The target is a DUF2383 domain-containing protein from Anaeromyxobacter.

Target sequence: MKESHVIAELSRLMELEIDALQAYDVAIAWVGGAGTTIGGELARFKVEHQRHALALHEALHALGGRAPDVEPDVQGVVIGALTPPLRRLNAQELLEAMRWNEQLTTAVYRKVLGTPLPADVRALVERAGDDEQRHLAWLEEALARAIWLDTSSVAALP

Starting minibinder: DEFLKIFKKMIKNLRIMLKIIKKFIKELKKLKKKRRRRKEEGDDDDDDEEEEELEEQIKAAMKALKAFIKFFRRRMKRMRKVFAYIEAD

The two are predicted to dock like this:
Amino acid sequence: MKESHVIAELSRLMELEIDALQAYDVAIAWVGGAGTTIGGELARFKVEHQRHALALHEALHALGGRAPDVEPDVQGVVIGALTPPLRRLNAQELLEAMRWNEQLTTAVYRKVLGTPLPADVRALVERAGDDEQRHLAWLEEALARAIWLDTSSVAALP
Amino acid sequence: DEFLKIFKKMIKNLRIMLKIIKKFIKELKKLKKKRRRRKEEGDDDDDDEEEEELEEQIKAAMKALKAFIKFFRRRMKRMRKVFAYIEAD
């Protein structure tokens, strides 16, 4: 089983997880923060993405690979300035964007699992992929129930 | 095929967000112009404090717009890579 293949696939997954952290920061700020119903759930998912990135980094290091150099795109404080007037009108679009992101992430995890992996790496990727599927399921249910219509789901507009 | 549709929807969503951010900044600038006109017409000193707060909001929003444009461009690039990977084979 080629270590260069395993390193490449883990690096790809780690890039996706780090990208997800940035997307979640934008989305959490947009809905008015982790104190809102939507923002709180997104914050919990973000923590799981952080755990995946760390576990993938450790697996890469154990194989002698280097963690991908992923530069932060945006800082959350700066993004927060954009969100107050738009939160309520755009919650559906934000949830759709997050749902699509989790669909792509889940698909990449599934494709990586279709390739040869050492048993411990396969177990890690399976566990992380299961978490991504849980995120997707929550987002699909949230969209189906139109949860943004509840006044406690997002911060009040000024 | 399915993921091409998802990719296109994600790009459309990002463009909608960018448009909304630009509209917000345009509205802040309109409000600033309106308050400056009131000030020139001799309104109370309280307008100076409100104008300063508005200037800070516009400055912060412009900085955030610049950061969001960078985010938008990088995310489009990464999403194209993901799409190519998923569609391979």

All structures here are computed, and every verdict on binding comes from a predicted interface score rather than a measurement.

Problem: How does R78K/A88G compare with the starting design?

Solution: Predicted binding is reduced, so the start remains the running best. In helix 2, Lys78 keeps the salt bridge to target Asp19 but loses arginine's packing there. Gly88, in the closing loop, gives up a backbone hydrogen bond to target Lys111. Either loss could matter.

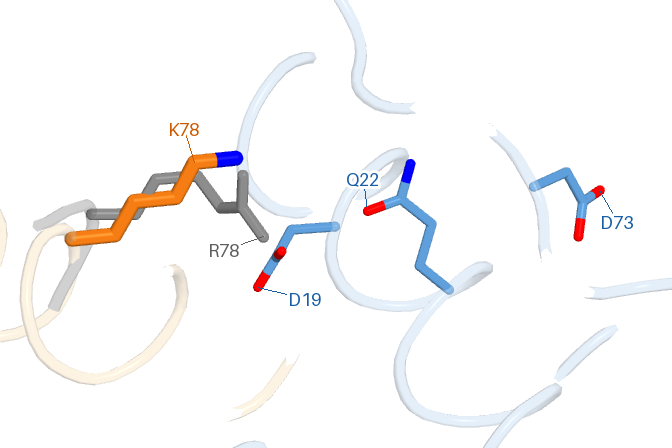
R78K near target Asp19, Gln22 and Asp73, with the old side chain gray, the new orange and the target blue. These views use one predicted model apiece and draw its polar contacts as dashes; the discussion ignores those that don't recur across predictions.

Problem: What does I16K do in helix 1?

Solution: It is expected to enhance affinity and becomes the running best. Ile16 only grazes target Glu93, whereas lysine forms a salt bridge with it and rests against target Leu89. A long nonpolar stem with a positive tip probably suits this greasy and acidic pair.

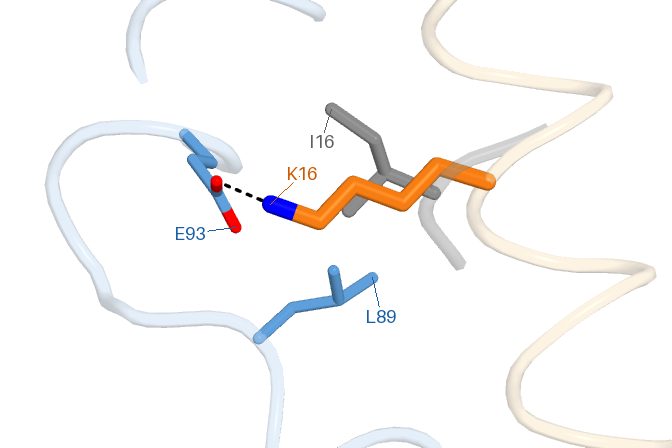
I16K with target Leu89 and Glu93.

Problem: How does F24K/V82A fare?

Solution: Predicted affinity is far lower, and the variant is dropped. The binder's Phe24 lies against target Pro84 and Pro85, while lysine meets Leu86 in a shifted pose. Ala82 touches target Leu104, which valine only skims. Prolines pair well with aromatic rings, so losing the ring is a plausible cause, though not an isolated one.

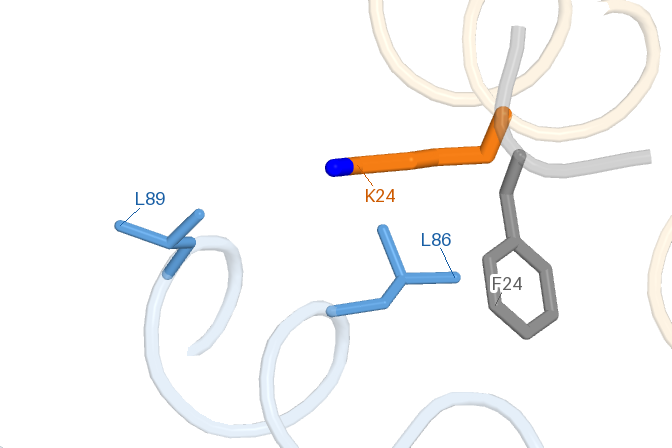
F24K near target Leu86 and Leu89, with the old binder overlaid on the new pose.

Problem: What follows from R78H/I86L in helix 2?

Solution: Predicted binding is improved, and both edits carry forward. His78 gives up the salt bridge to target Asp19 but packs against both Asp19 and Leu16. Leu86 keeps isoleucine's contacts with target Ala107 and Val108, without the backbone bond to Lys111. Better packing may outweigh the lost bonds, but neither edit can be credited alone.

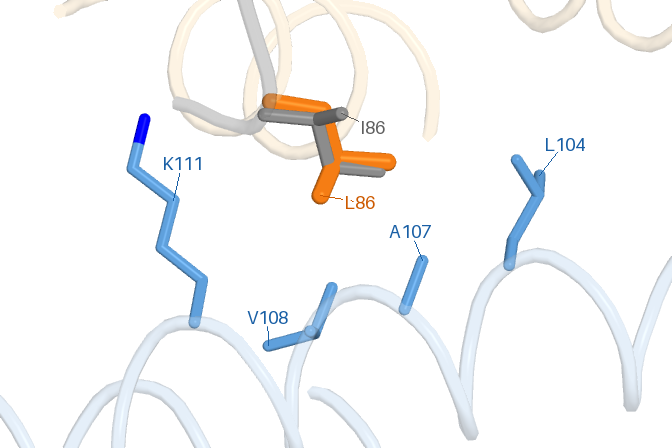
I86L with target Leu104, Ala107, Val108 and Lys111.

Problem: How does A61M/Y85E compare with the running best?

Solution: It is far inferior by the score and is discarded. No reliable pose emerges, so only the old contacts are informative. The binder's Ala61 sits lightly by target Ala81 and Leu82. Its Tyr85 hydrogen-bonds to target Glu9 and packs against Arg12, Val108, Lys111 and Val112. Glutamate would remove that ring and could repel Glu9.

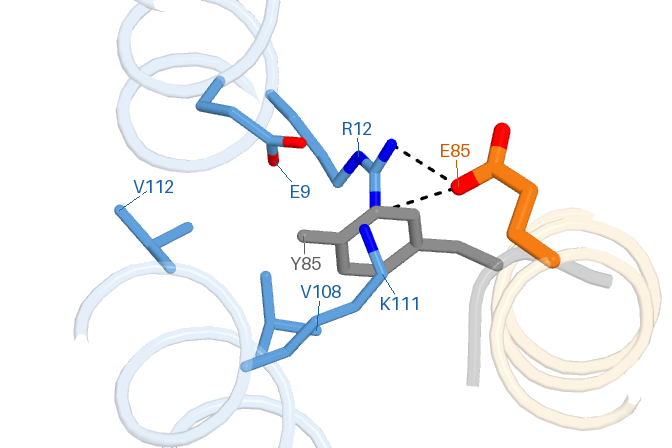
Y85E with target Glu9, Arg12, Val108, Lys111 and Val112.

Problem: What happens with I6Y/K9R in helix 1?

Solution: Predicted binding is essentially unchanged, so the running best stands. Tyr6 retains target Trp100 and Leu104, trading Gln103 for a hydrogen bond to Asn101. Arg9 leaves Trp100 for salt bridges with target Glu93 and Glu96. Lost packing at the binder's Phe3 and Met10 may offset these polar gains.

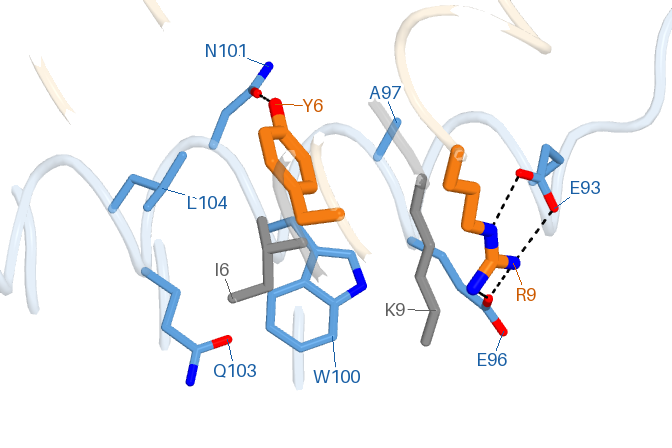
I6Y/K9R with target Glu93, Glu96, Trp100, Asn101 and Leu104.

Problem: What is the effect of I20F/V82R?

Solution: The pair is expected to reduce affinity sharply and is not kept. The model finds no dependable placement. The binder's Ile20 normally nestles against target Pro85 and Leu89, and its Val82 skims target Leu16, Leu104 and Val108. A ring may crowd the first site, or a bulky charge may disrupt the nonpolar second.

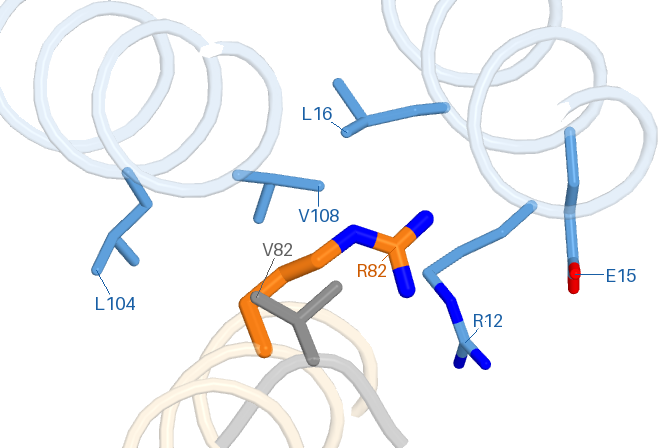
V82R with target Arg12, Glu15, Leu16, Leu104 and Val108.

Problem: How does R74T perform in helix 2?

Solution: Predicted affinity is much lower, so arginine stays. The binder's Arg74 forms a salt bridge with Glu71 in a target loop, while short, neutral threonine makes no lasting contact. With no other edit involved, this suggests that reach and positive charge matter here.

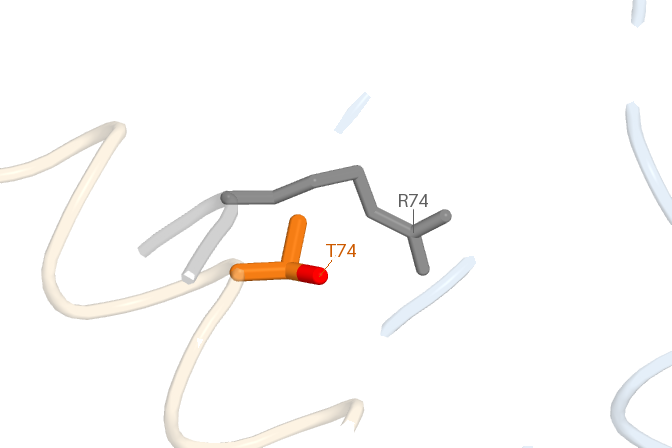
R74T, with the old binder overlaid on the new pose and no target residue close enough to draw.

Problem: What does K16L/R74M bring?

Solution: Predicted binding is greatly reduced, and neither edit is retained. Leu16 touches target Glu93 but cannot pair with its charge. Met74 loses the bridge to target Glu71 and only brushes Asp19 and Gln22. The pose shifts, suggesting that nonpolar bulk is a poor replacement for these salt bridges.

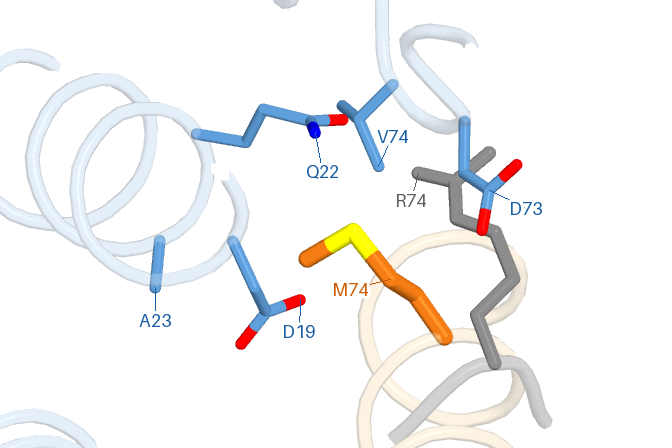
R74M near target Asp19, Gln22 and Asp73, with the old binder overlaid on the new pose.

Problem: Where does I20M/A61I rank?

Solution: By the score it is far inferior, leaving the running best in place. Ile61 gains packing on target Ala81, but Met20 loses isoleucine's hold on target Pro85 and Leu89. Flexible methionine may fit that patch less well, or the larger residue at 61 may displace the binder.

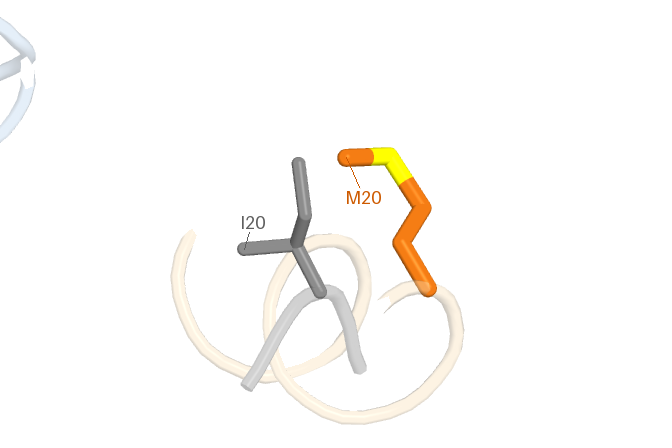
I20M, with the old binder overlaid on the new pose and no target residue close enough to draw.

Problem: How does I20V/Y85M turn out?

Solution: Predicted affinity falls steeply, and the variant is set aside. The shorter Val20 slips off target Pro85 and Leu89. Met85 keeps only target Arg12 from tyrosine's partners and has no hydroxyl for Glu9. Both helices lose contacts, so either edit could be responsible.

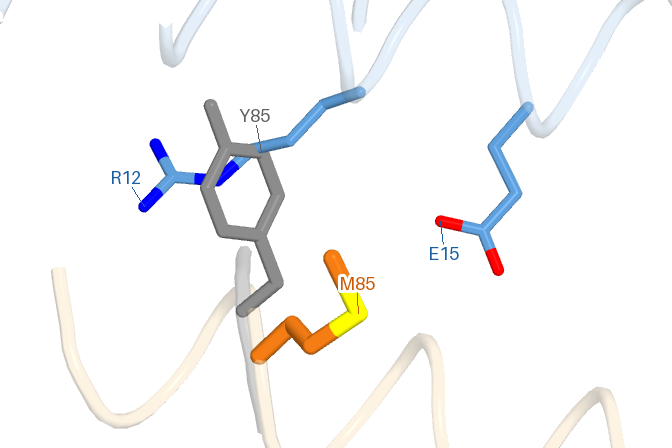
Y85M near target Arg12 and Glu15, with the old binder overlaid on the new pose.

Problem: What comes of A67W/F71Y in helix 2?

Solution: It is superior by the score and becomes the running best. Ala67 hardly reaches the target, whereas tryptophan spans target Val26, Val74, Val78 and Leu82. Tyr71 keeps phenylalanine's contacts with target Gln22, Ala23 and Val26 but lets go of Val74. Covering this hydrophobic patch probably helps, although the edits are not tested separately.

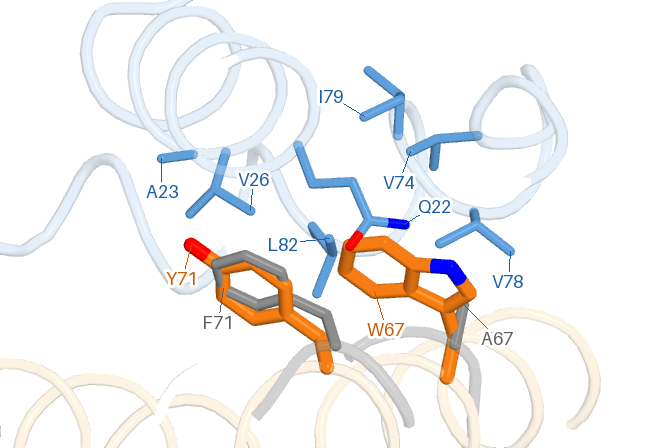
A67W/F71Y with target Gln22, Ala23, Val26, Val74, Val78 and Leu82.

Problem: What does F3W/M10Q do in helix 1?

Solution: Predicted affinity is about level, so nothing is carried forward. Trp3 meets the same target residues as phenylalanine, Leu104 and Ala107. Gln10 keeps target Trp100 and loses Leu104, but hydrogen-bonds to Asn101 and the Ala97 backbone. Those bonds may compensate for methionine's packing.

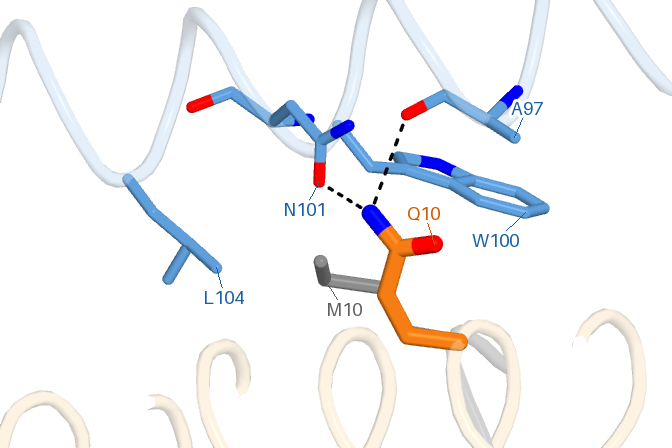
M10Q with target Ala97, Trp100, Asn101 and Leu104.

Problem: And how does I6G/M10Q compare?

Solution: Predicted binding is about unchanged, and the running best holds. Gly6 sheds nearly all of isoleucine's contact with target Trp100, Gln103 and Leu104, while Gln10 makes the same two hydrogen bonds. The binder's Phe3 and Phe7 now engage Trp100, perhaps making up the loss.

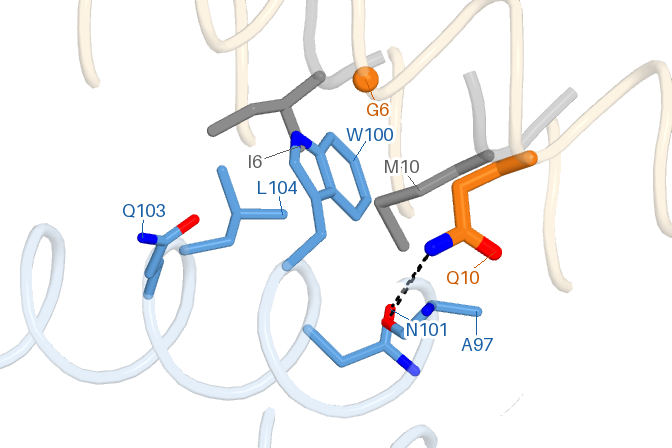
I6G/M10Q with target Ala97, Trp100, Asn101, Gln103 and Leu104.

Problem: What results from F24V/Y85L?

Solution: A large reduction in affinity is expected, so both edits are dropped. The pose shifts, and Val24 meets target Leu86 instead of Pro84, Pro85 and Arg88. Leu85 merely grazes target Arg12, losing tyrosine's hydrogen bonds and packing. Hydrophobicity alone appears insufficient at one or both sites.

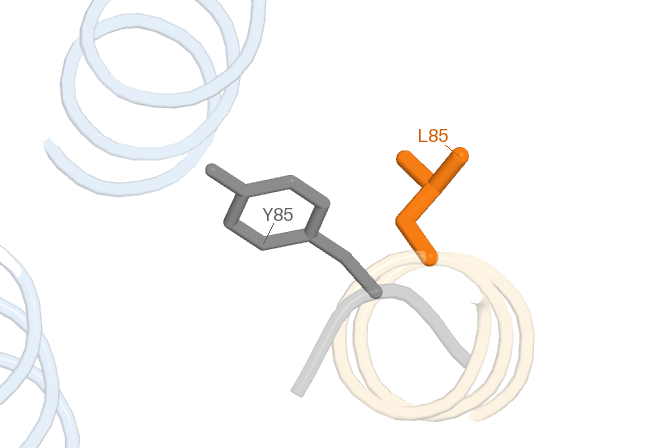
Y85L, with the old binder overlaid on the new pose and no target residue close enough to draw.

Problem: How does W67F/R75H fare in helix 2?

Solution: Predicted affinity is far lower, and the variant is not adopted. Phe67 keeps target Val26 and Val78 but swaps Val74 and Leu82 for Gln75 and Ile79. His75 preserves arginine's hydrogen bond to target Asn101, but the salt bridge to Asp19 becomes a hydrogen bond. The smaller ring, the lost charge or both may explain it.

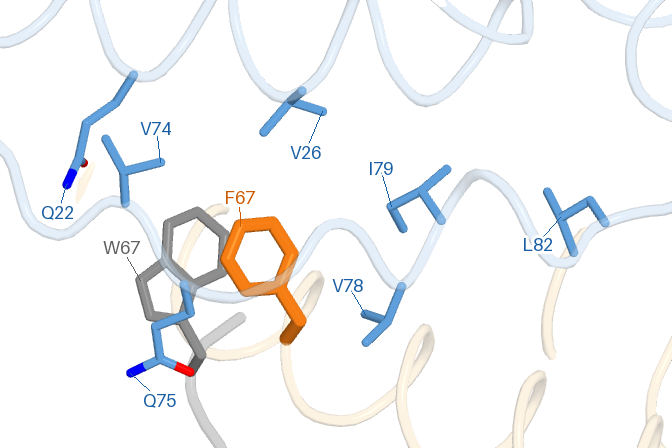
W67F with target Val26, Val74, Gln75, Val78, Ile79 and Leu82.

The best design overall carries I16K/A67W/F71Y/R78H/I86L and is far superior to the start by the score, with a confidently predicted interface.

Final sequence: DEFLKIFKKMIKNLRKMLKIIKKFIKELKKLKKKRRRRKEEGDDDDDDEEEEELEEQIKAAMKALKWFIKYFRRRMKHMRKVFAYLEAD

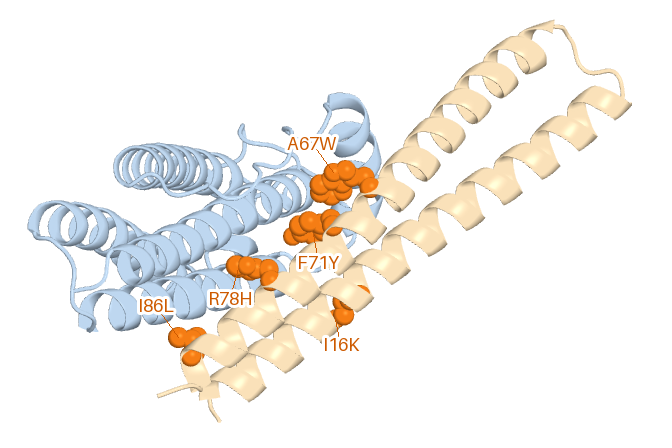
The final complex, with the target pale blue, the binder pale orange and the changed side chains as orange spheres.

The predictions favor a binder that combines fitted hydrophobic packing with well-placed positive charges. Single edits give the clearest evidence, supporting Lys16 opposite target Glu93 and Arg74 opposite target Glu71. Paired edits point to Trp67 over the target's valine-rich patch, Tyr85 between target Glu9 and Val108, Ile20 and Phe24 around target Pro85, and Arg75 against target Asp19. The binder's Tyr71, His78 and Leu86 accompany predicted gains, while positions 3, 6, 9 and 10 appear more tolerant. The predictions argue against removing the charge at 74 or 75, replacing the rings at 24 or 85, shrinking Trp67 or changing Ile20, and they give no support to enlarging Ala61 or altering Val82.